# A helical minibinder against RdgC

The target was the bacterial recombination-associated protein RdgC.

Target sequence: MDIDLERAAVQSSLIGQDFLTWLWATSEQQQGIFQTPKGETFLLLVEQRVTVQGGEGEGKETAVCSGPMAELKEARAGLKTGKKVGQAKLRIEHDTHAWQVSMNADQFALTGLKTPRVDTRVEEGDDPDGIFLEKLFLIEQALAYLDHVFALFLKRRMGPEWSEEVKRIRAWIQAA

Starting binder sequence: SILLIVIMIKITKSKIQVLKNFLEEEKKNEEFSGKQEEMAKSRIDKFEELLKKYEEELEEELQ

In silico complex, binder last:
Amino acid sequence: MDIDLERAAVQSSLIGQDFLTWLWATSEQQQGIFQTPKGETFLLLVEQRVTVQGGEGEGKETAVCSGPMAELKEARAGLKTGKKVGQAKLRIEHDTHAWQVSMNADQFALTGLKTPRVDTRVEEGDDPDGIFLEKLFLIEQALAYLDHVFALFLKRRMGPEWSEEVKRIRAWIQAA
Amino acid sequence: SILLIVIMIKITKSKIQVLKNFLEEEKKNEEFSGKQEEMAKSRIDKFEELLKKYEEELEEELQ
Repeated sequence: MDIDLERAAVQSSLIGQDFLTWLWATSEQQQGIFQTPKGETFLLLVEQRVTVQGGEGEGKETAVCSGPMAELKEARAGLKTGKKVGQAKLRIEHDTHAWQVSMNADQFALTGLKTPRVDTRVEEGDDPDGIFLEKLFLIEQALAYLDHVFALFLKRRMGPEWSEEVKRIRAWIQAA
Repeated sequence: SILLIVIMIKITKSKIQVLKNFLEEEKKNEEFSGKQEEMAKSRIDKFEELLKKYEEELEEELQ
């Protein structure tokens, strides 16, 4: 067994926890507002089902919190005890489009992706390939927004700014 | 670095799985709509093109 590969696998899960915790704090502090590299604005919000893990005390603790933003108080309290976000349900908005998707920290796995509504029923006279291609485009849009916020995080996490980011996140955690 | 490679592999695998899930859903609809078989095949082919794009990206990341 390659110990460098095993160590990287463990470290990548910890990076995923840092990412989801950073994402929640950053989104909250800037009202969900993010910009693409081209300067277009989109929203990314942590809205439902935040799982936190680790923290103070014996053994691994996991808390699953569901509901509107106001009902995420238990997850925020878990962060105060040193836990980090292990899974979060995200909402992405751009123009009139909205997406939902859950991500876990361990594998960056995406589950339950809901794209904006596209009528995929085919009737006589419709262009079924055009309707279907719009769905594929909407899927790729969601993946691109997630890539972008991860790139923002990674630049900070692997750069000299991370210690200041940790202070910012900790202040946000304590202010709740 | 090995850490960044592992992270990118995880992310790319996650994208592949998203596309596979949508592909499976489309194949299921084809089985219940015989009249739509020709159109469903075209849609499946287009999903497989996009999946190939990400699989090629994964292969580059594994180098």

All structures and binding changes described here were computed by a model, and none was measured.

## Along the target's strand and neighboring helices

The first design combined F22R in binder helix 1 with Y54F in helix 2. F22 had rested against target L113, K135 and I139, while Y54 had only grazed target E140 and L143. The pair was predicted to be neutral, so the starting binder remained the current lead. R22 kept contact with I139 and hydrogen-bonded to the L113 backbone, and F54 brushed L143. The long arginine may have covered part of the ring's role, although neither replacement was tested alone.

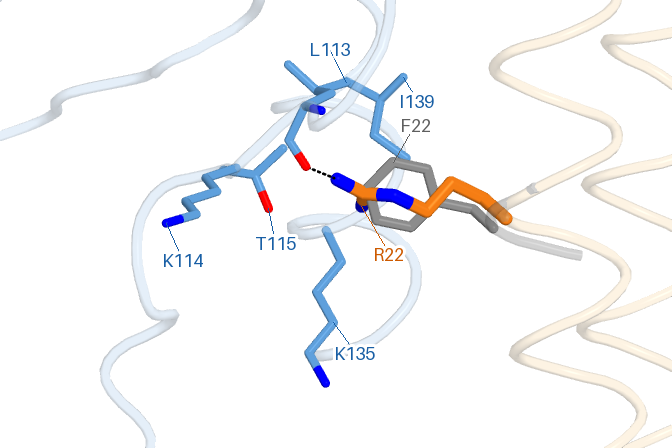
F22R near target L113, K135 and I139, with the old side chain in gray, the new one in orange and target residues in blue. Dashes in these pictures mark polar contacts in a single prediction; the description keeps to bonds found in a majority of the models.

S14A removed a helix 1 hydroxyl that hydrogen-bonded to the backbone of target strand residues F108 and L110. By the model, the design was about as likely to bind as the current lead, and it was not kept. A14 lay lightly against target F108, A109 and L110. The serine's bonds may have done little more than repay the cost of removing water from those groups.

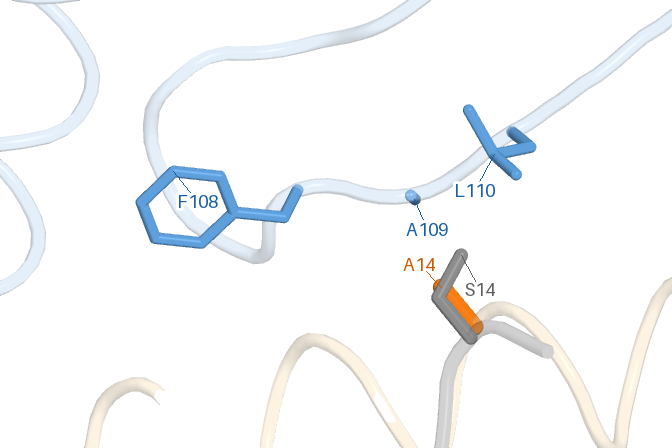
S14A beside target F108, A109 and L110.

In helix 2, K46A took away a lysine that formed a salt bridge with target D129 and leaned on L133. This replacement was predicted to be neutral and was set aside. A46 made only glancing contact with target F132 and L136. Salt bridges exposed to water often contribute little, which may have applied here.

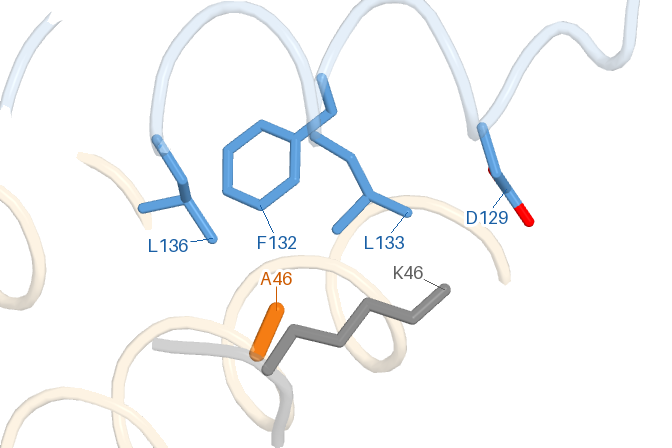
K46A with target D129, F132, L133 and L136.

V18L lengthened a helix 1 side chain that touched target L110. Predicted binding stayed about the same, and the current lead was unchanged. L18 reached target L113 as well as L110, so the site appeared to accept a larger aliphatic group without rewarding it.

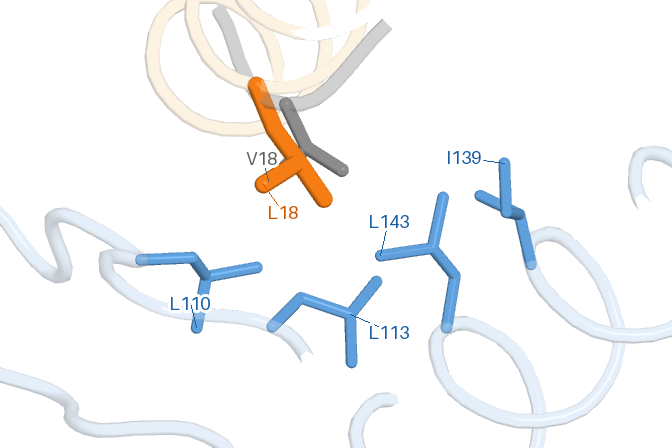
V18L among target L110, L113, I139 and L143.

I11W put a large ring in helix 1 where isoleucine had met target F108 and F150. It was predicted neither to stabilize nor to destabilize the complex, and was not retained. W11 kept those partners, reached target F19, M103 and L146, and hydrogen-bonded to D147. However, binder L4 lost target L154, and binder K10 lost its bond to the target D106 backbone. These losses may have offset the fuller pocket.

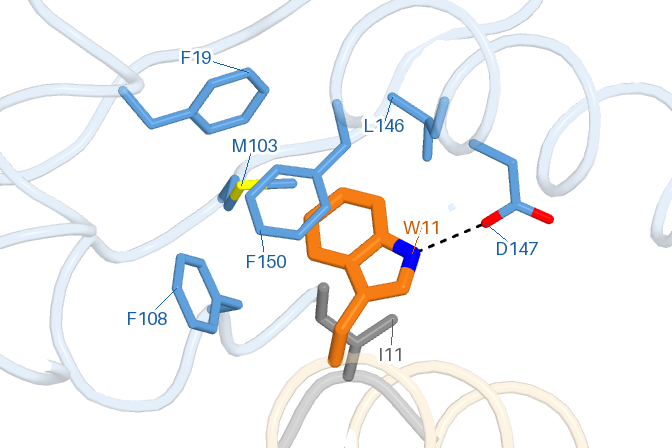
I11W among target F19, M103, F108, L146, D147 and F150.

## Helix 2 and the hydrophobic pocket

Q36D changed a helix 2 glutamine that had no persistent contact with the target. The replacement was predicted to be beneficial, and this design became the current lead. D36 had no lasting partner either, so the contacts did not explain the gain. Aspartate is often favorable near the start of a helix, making an effect on the binder's own structure one possibility.

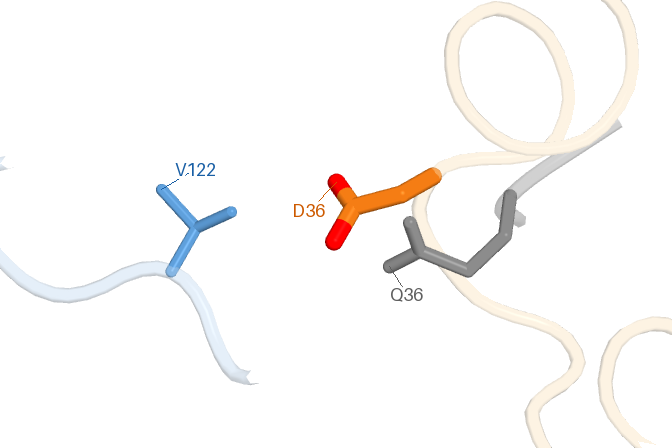
Q36D with target V122.

I11W was tried again on the binder carrying D36, where I11 still sat against target F108 and F150. It was again predicted to be neutral and was left out. W11 made the same wider contacts, and binder L4 and K10 suffered the same losses. Binder Y54 also traded a hydrogen bond to target E140 for contact with L143. A larger set of contacts evidently did not ensure better predicted binding.

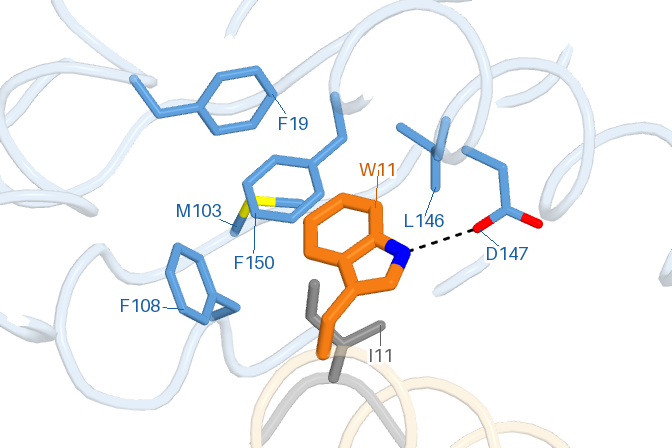
I11W in the D36 background, with target F19, M103, F108, L146, D147 and F150.

The next design combined S14A and K46A. In the current lead, S14 bonded to the target backbone at F108 and L110, while K46 paired with target D129 and touched F132. This design was predicted to bind better and became the current lead, carrying D36, A14 and A46. Both alanines made only faint contacts, A14 with the target strand and A46 with target L133 and L136. Alanine favors helices and is cheap to bury, which may have helped. Each replacement had been neutral alone on the starting binder, so the gain could not be assigned to either, and it may have depended on D36.

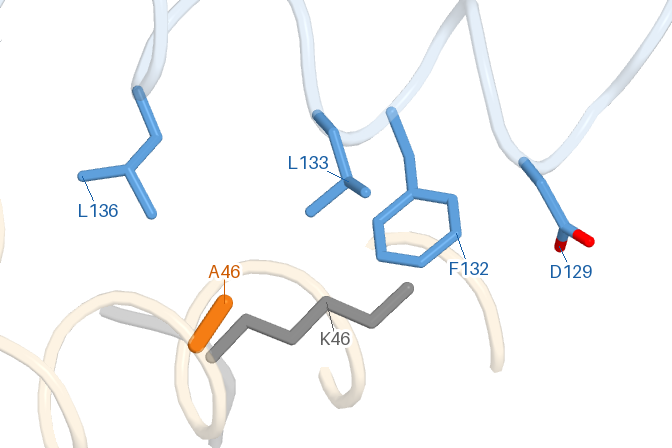
K46A, made together with S14A, near target D129, F132, L133 and L136.

## Helix 1 against the target's N-terminal helix and strand

L3F and K10M were introduced together. Binder L3 had touched target A8, Q11 and S12. K10 had lain along target S12, Q107 and F108, hydrogen-bonding to S12 and the D106 backbone. The model made this design less likely to bind, and it was dropped. F3 retained only Q11, while M10 touched S12 and Q107 without the hydrogen bonds. Added contacts from binder A14, K15 and V18 did not compensate. Either the lost polar anchoring or a poorly fitting ring could have been responsible.

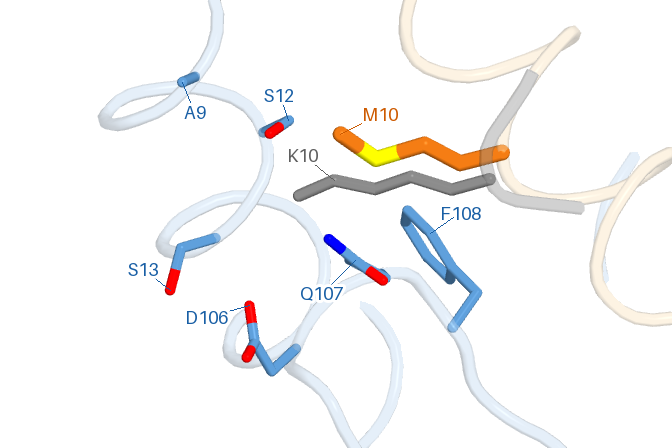
K10M, made together with L3F, near target S12, D106, Q107 and F108.

I2L altered a residue at the binder's N-terminus that contacted target L5 and A8. It was predicted to be neutral and was not carried forward. L2 kept these neighbors and added target D4, suggesting that this edge of the interface was indifferent between the similar side chains.

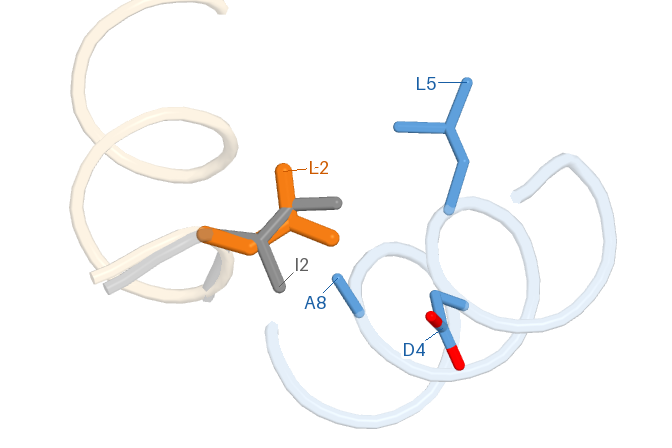
I2L beside target D4, L5 and A8.

A14L enlarged the alanine that skimmed target F108, A109 and L110. The replacement was predicted to be strongly deleterious and was discarded. L14 pressed on A109 and L110, and contacts shifted along the helix. Binder L3 gained target I15 and M158, but binder L4 lost target L154 and binder K10 lost its bond to the target D106 backbone. Leucine probably needed more room than the strand allowed, displacing helix 1.

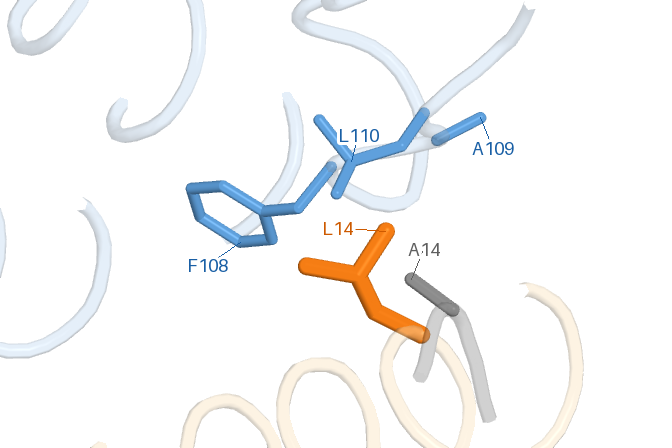
A14L against target F108, A109 and L110.

## The target helix bearing F132 and D147

K15F replaced a helix 1 lysine that lay over target L143 and formed a salt bridge with D147. The design was predicted to bind worse, so K15 stayed. F15 contacted target L110, L143 and D147, and a new salt bridge between binder K53 and target E140 did not rescue it. Lysine probably suited this mixed site because its carbon chain covered the leucine while its charge satisfied the aspartate, which a ring could not do.

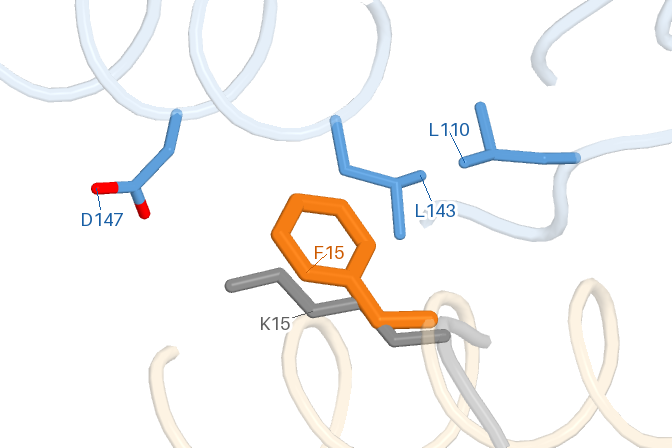
K15F near target L110, L143 and D147.

F47R and Y54W were combined in helix 2. F47 had rested on target L136 and I139, while Y54 had lightly touched target E140 and L143. Together they were predicted to destabilize the complex greatly, and neither was kept. R47 formed a salt bridge with target D129 and touched F132, W54 lay against target E140, and nearby contacts rearranged. Exchanging a ring on a hydrophobic patch for a charge was a plausible cause, but the bulky tryptophan could also have contributed.

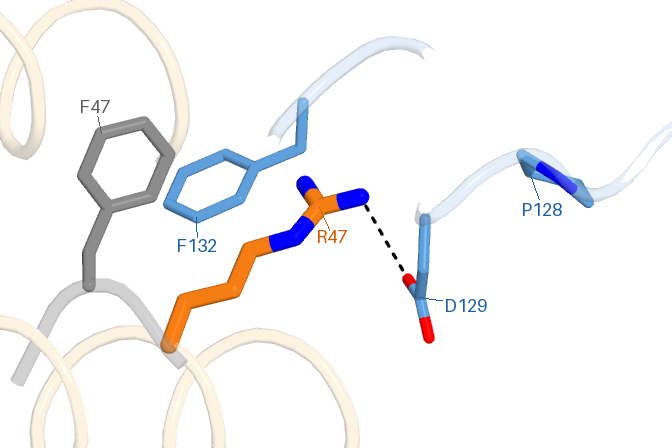
F47R with target P128, D129 and F132, showing the old binder laid onto the new pose.

L19M changed a helix 1 leucine that only just reached target I139. This design was more likely to bind, by the model, and took over as the current lead. M19 contacted target L136. Binder F22 moved from target L113 toward F132 and L136, and binder F32 also met F132, while binder M39 and R43 released target P128 and F132, respectively. Flexible, unbranched methionine may have let this hydrophobic cluster settle more closely. A similar F22 shift had appeared with F47R and Y54W, so that movement alone was unlikely to explain the gain.

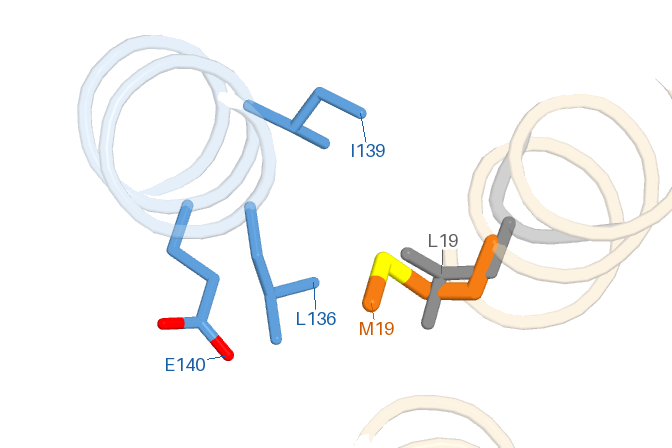
L19M near target L136, I139 and E140.

F22A removed the binder ring now nestled among target F132, K135, L136 and I139. The design was predicted to bind far worse and was rejected. A22 scarcely reached I139, and binder F32 and M39 both lost target F132. A new salt bridge from binder E25 to target K135 did not make up the loss. Since arginine had been tolerated in the earlier paired design, the position seemed to need a side chain large enough to reach the target and support its neighbors.

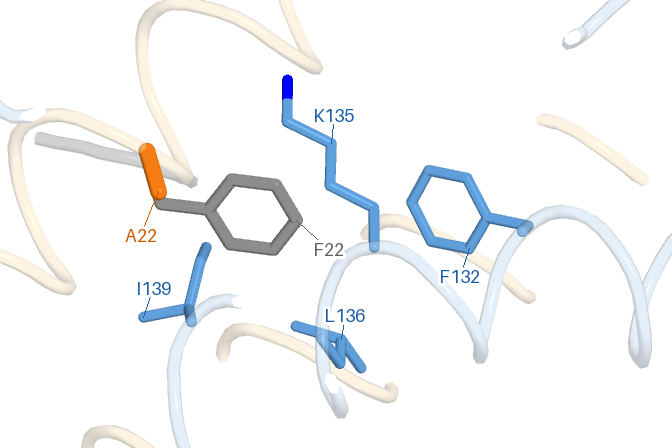
F22A among target F132, K135, L136 and I139.

## The strand edge and the binder's C-terminus

A14T placed a branched, hydroxyl-bearing side chain where binder alanine lightly met target F108, A109 and L110. It was predicted to be highly deleterious, and A14 was retained. T14 pressed against all these residues and hydrogen-bonded to the target backbone at Q107 and F108, while binder R43 lost its packing against target E140. With serine and alanine tolerated but threonine and leucine penalized, limited space was the likeliest explanation. Threonine's weaker preference for helices may have added to the cost.

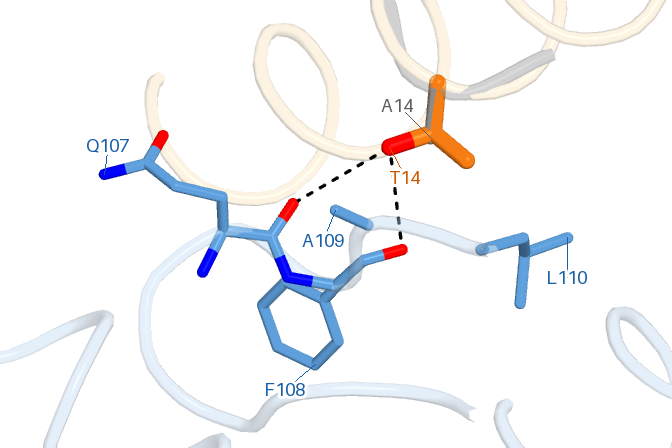
A14T against target Q107, F108, A109 and L110.

L62A shortened a residue at the end of helix 2 that brushed target D4 and L5. The replacement was predicted to be neutral, leaving the current lead in place. A62 touched L5, binder E26 gained contact with target K135, and binder V6 lost target A8. The leucine had apparently contributed little at this margin.

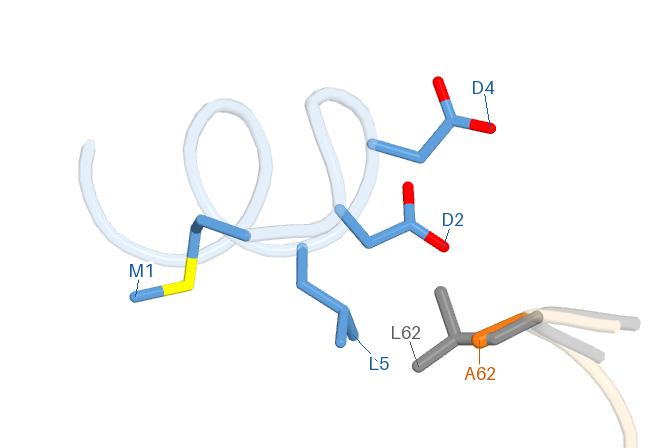
L62A near target M1, D2, D4 and L5.

## What the predictions favored for RdgC

The best design overall carried S14A, L19M, Q36D and K46A. It was predicted to bind far better than the starting binder, and its interface was modelled with confidence.

Final binder sequence: SILLIVIMIKITKAKIQVMKNFLEEEKKNEEFSGKDEEMAKSRIDAFEELLKKYEEELEEELQ

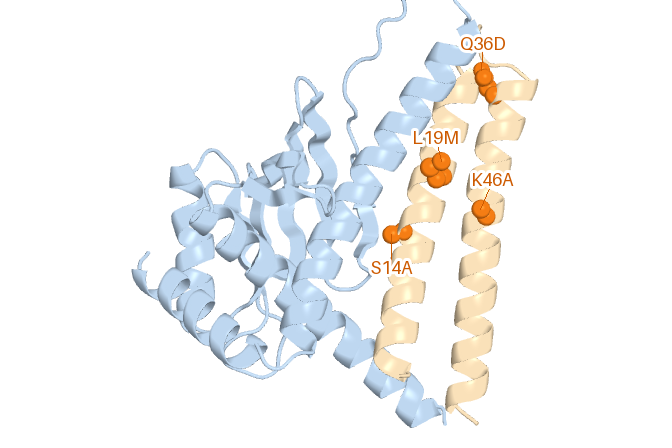
The whole final complex, with the target in pale blue, the binder in pale orange and side chains that differ from the start as orange spheres.

The predictions favored a hydrophobic face on helix 1, with binder I7 and I11 against target F108 and F150, and binder V18 against target L110. A second cluster set binder M19 on target L136 and binder F22 across target F132 through I139, with binder F32 and M39 also gathered around F132. Position 22 called for a large side chain, and methionine was preferred to leucine at 19.

Binder position 14 needed to stay very small, as alanine or serine, even when a larger residue offered hydrogen bonds. Lysine at 15, paired with target D147, was favored over an aromatic ring. Keeping binder L3, K10, F47 and Y54 was the safer choice, although that evidence came from paired replacements. The binder K46 salt bridge was dispensable. Binder D36 was favored for reasons that remained unclear, since it ended up touching target F132 but close to the like charge of D129.

Extra bulk at binder positions 11 and 18 brought no predicted benefit, nor did the replacements at 2 and 62. The clearest things to avoid were crowding the target strand at position 14, removing the charge at 15 and hollowing out the cluster at 22.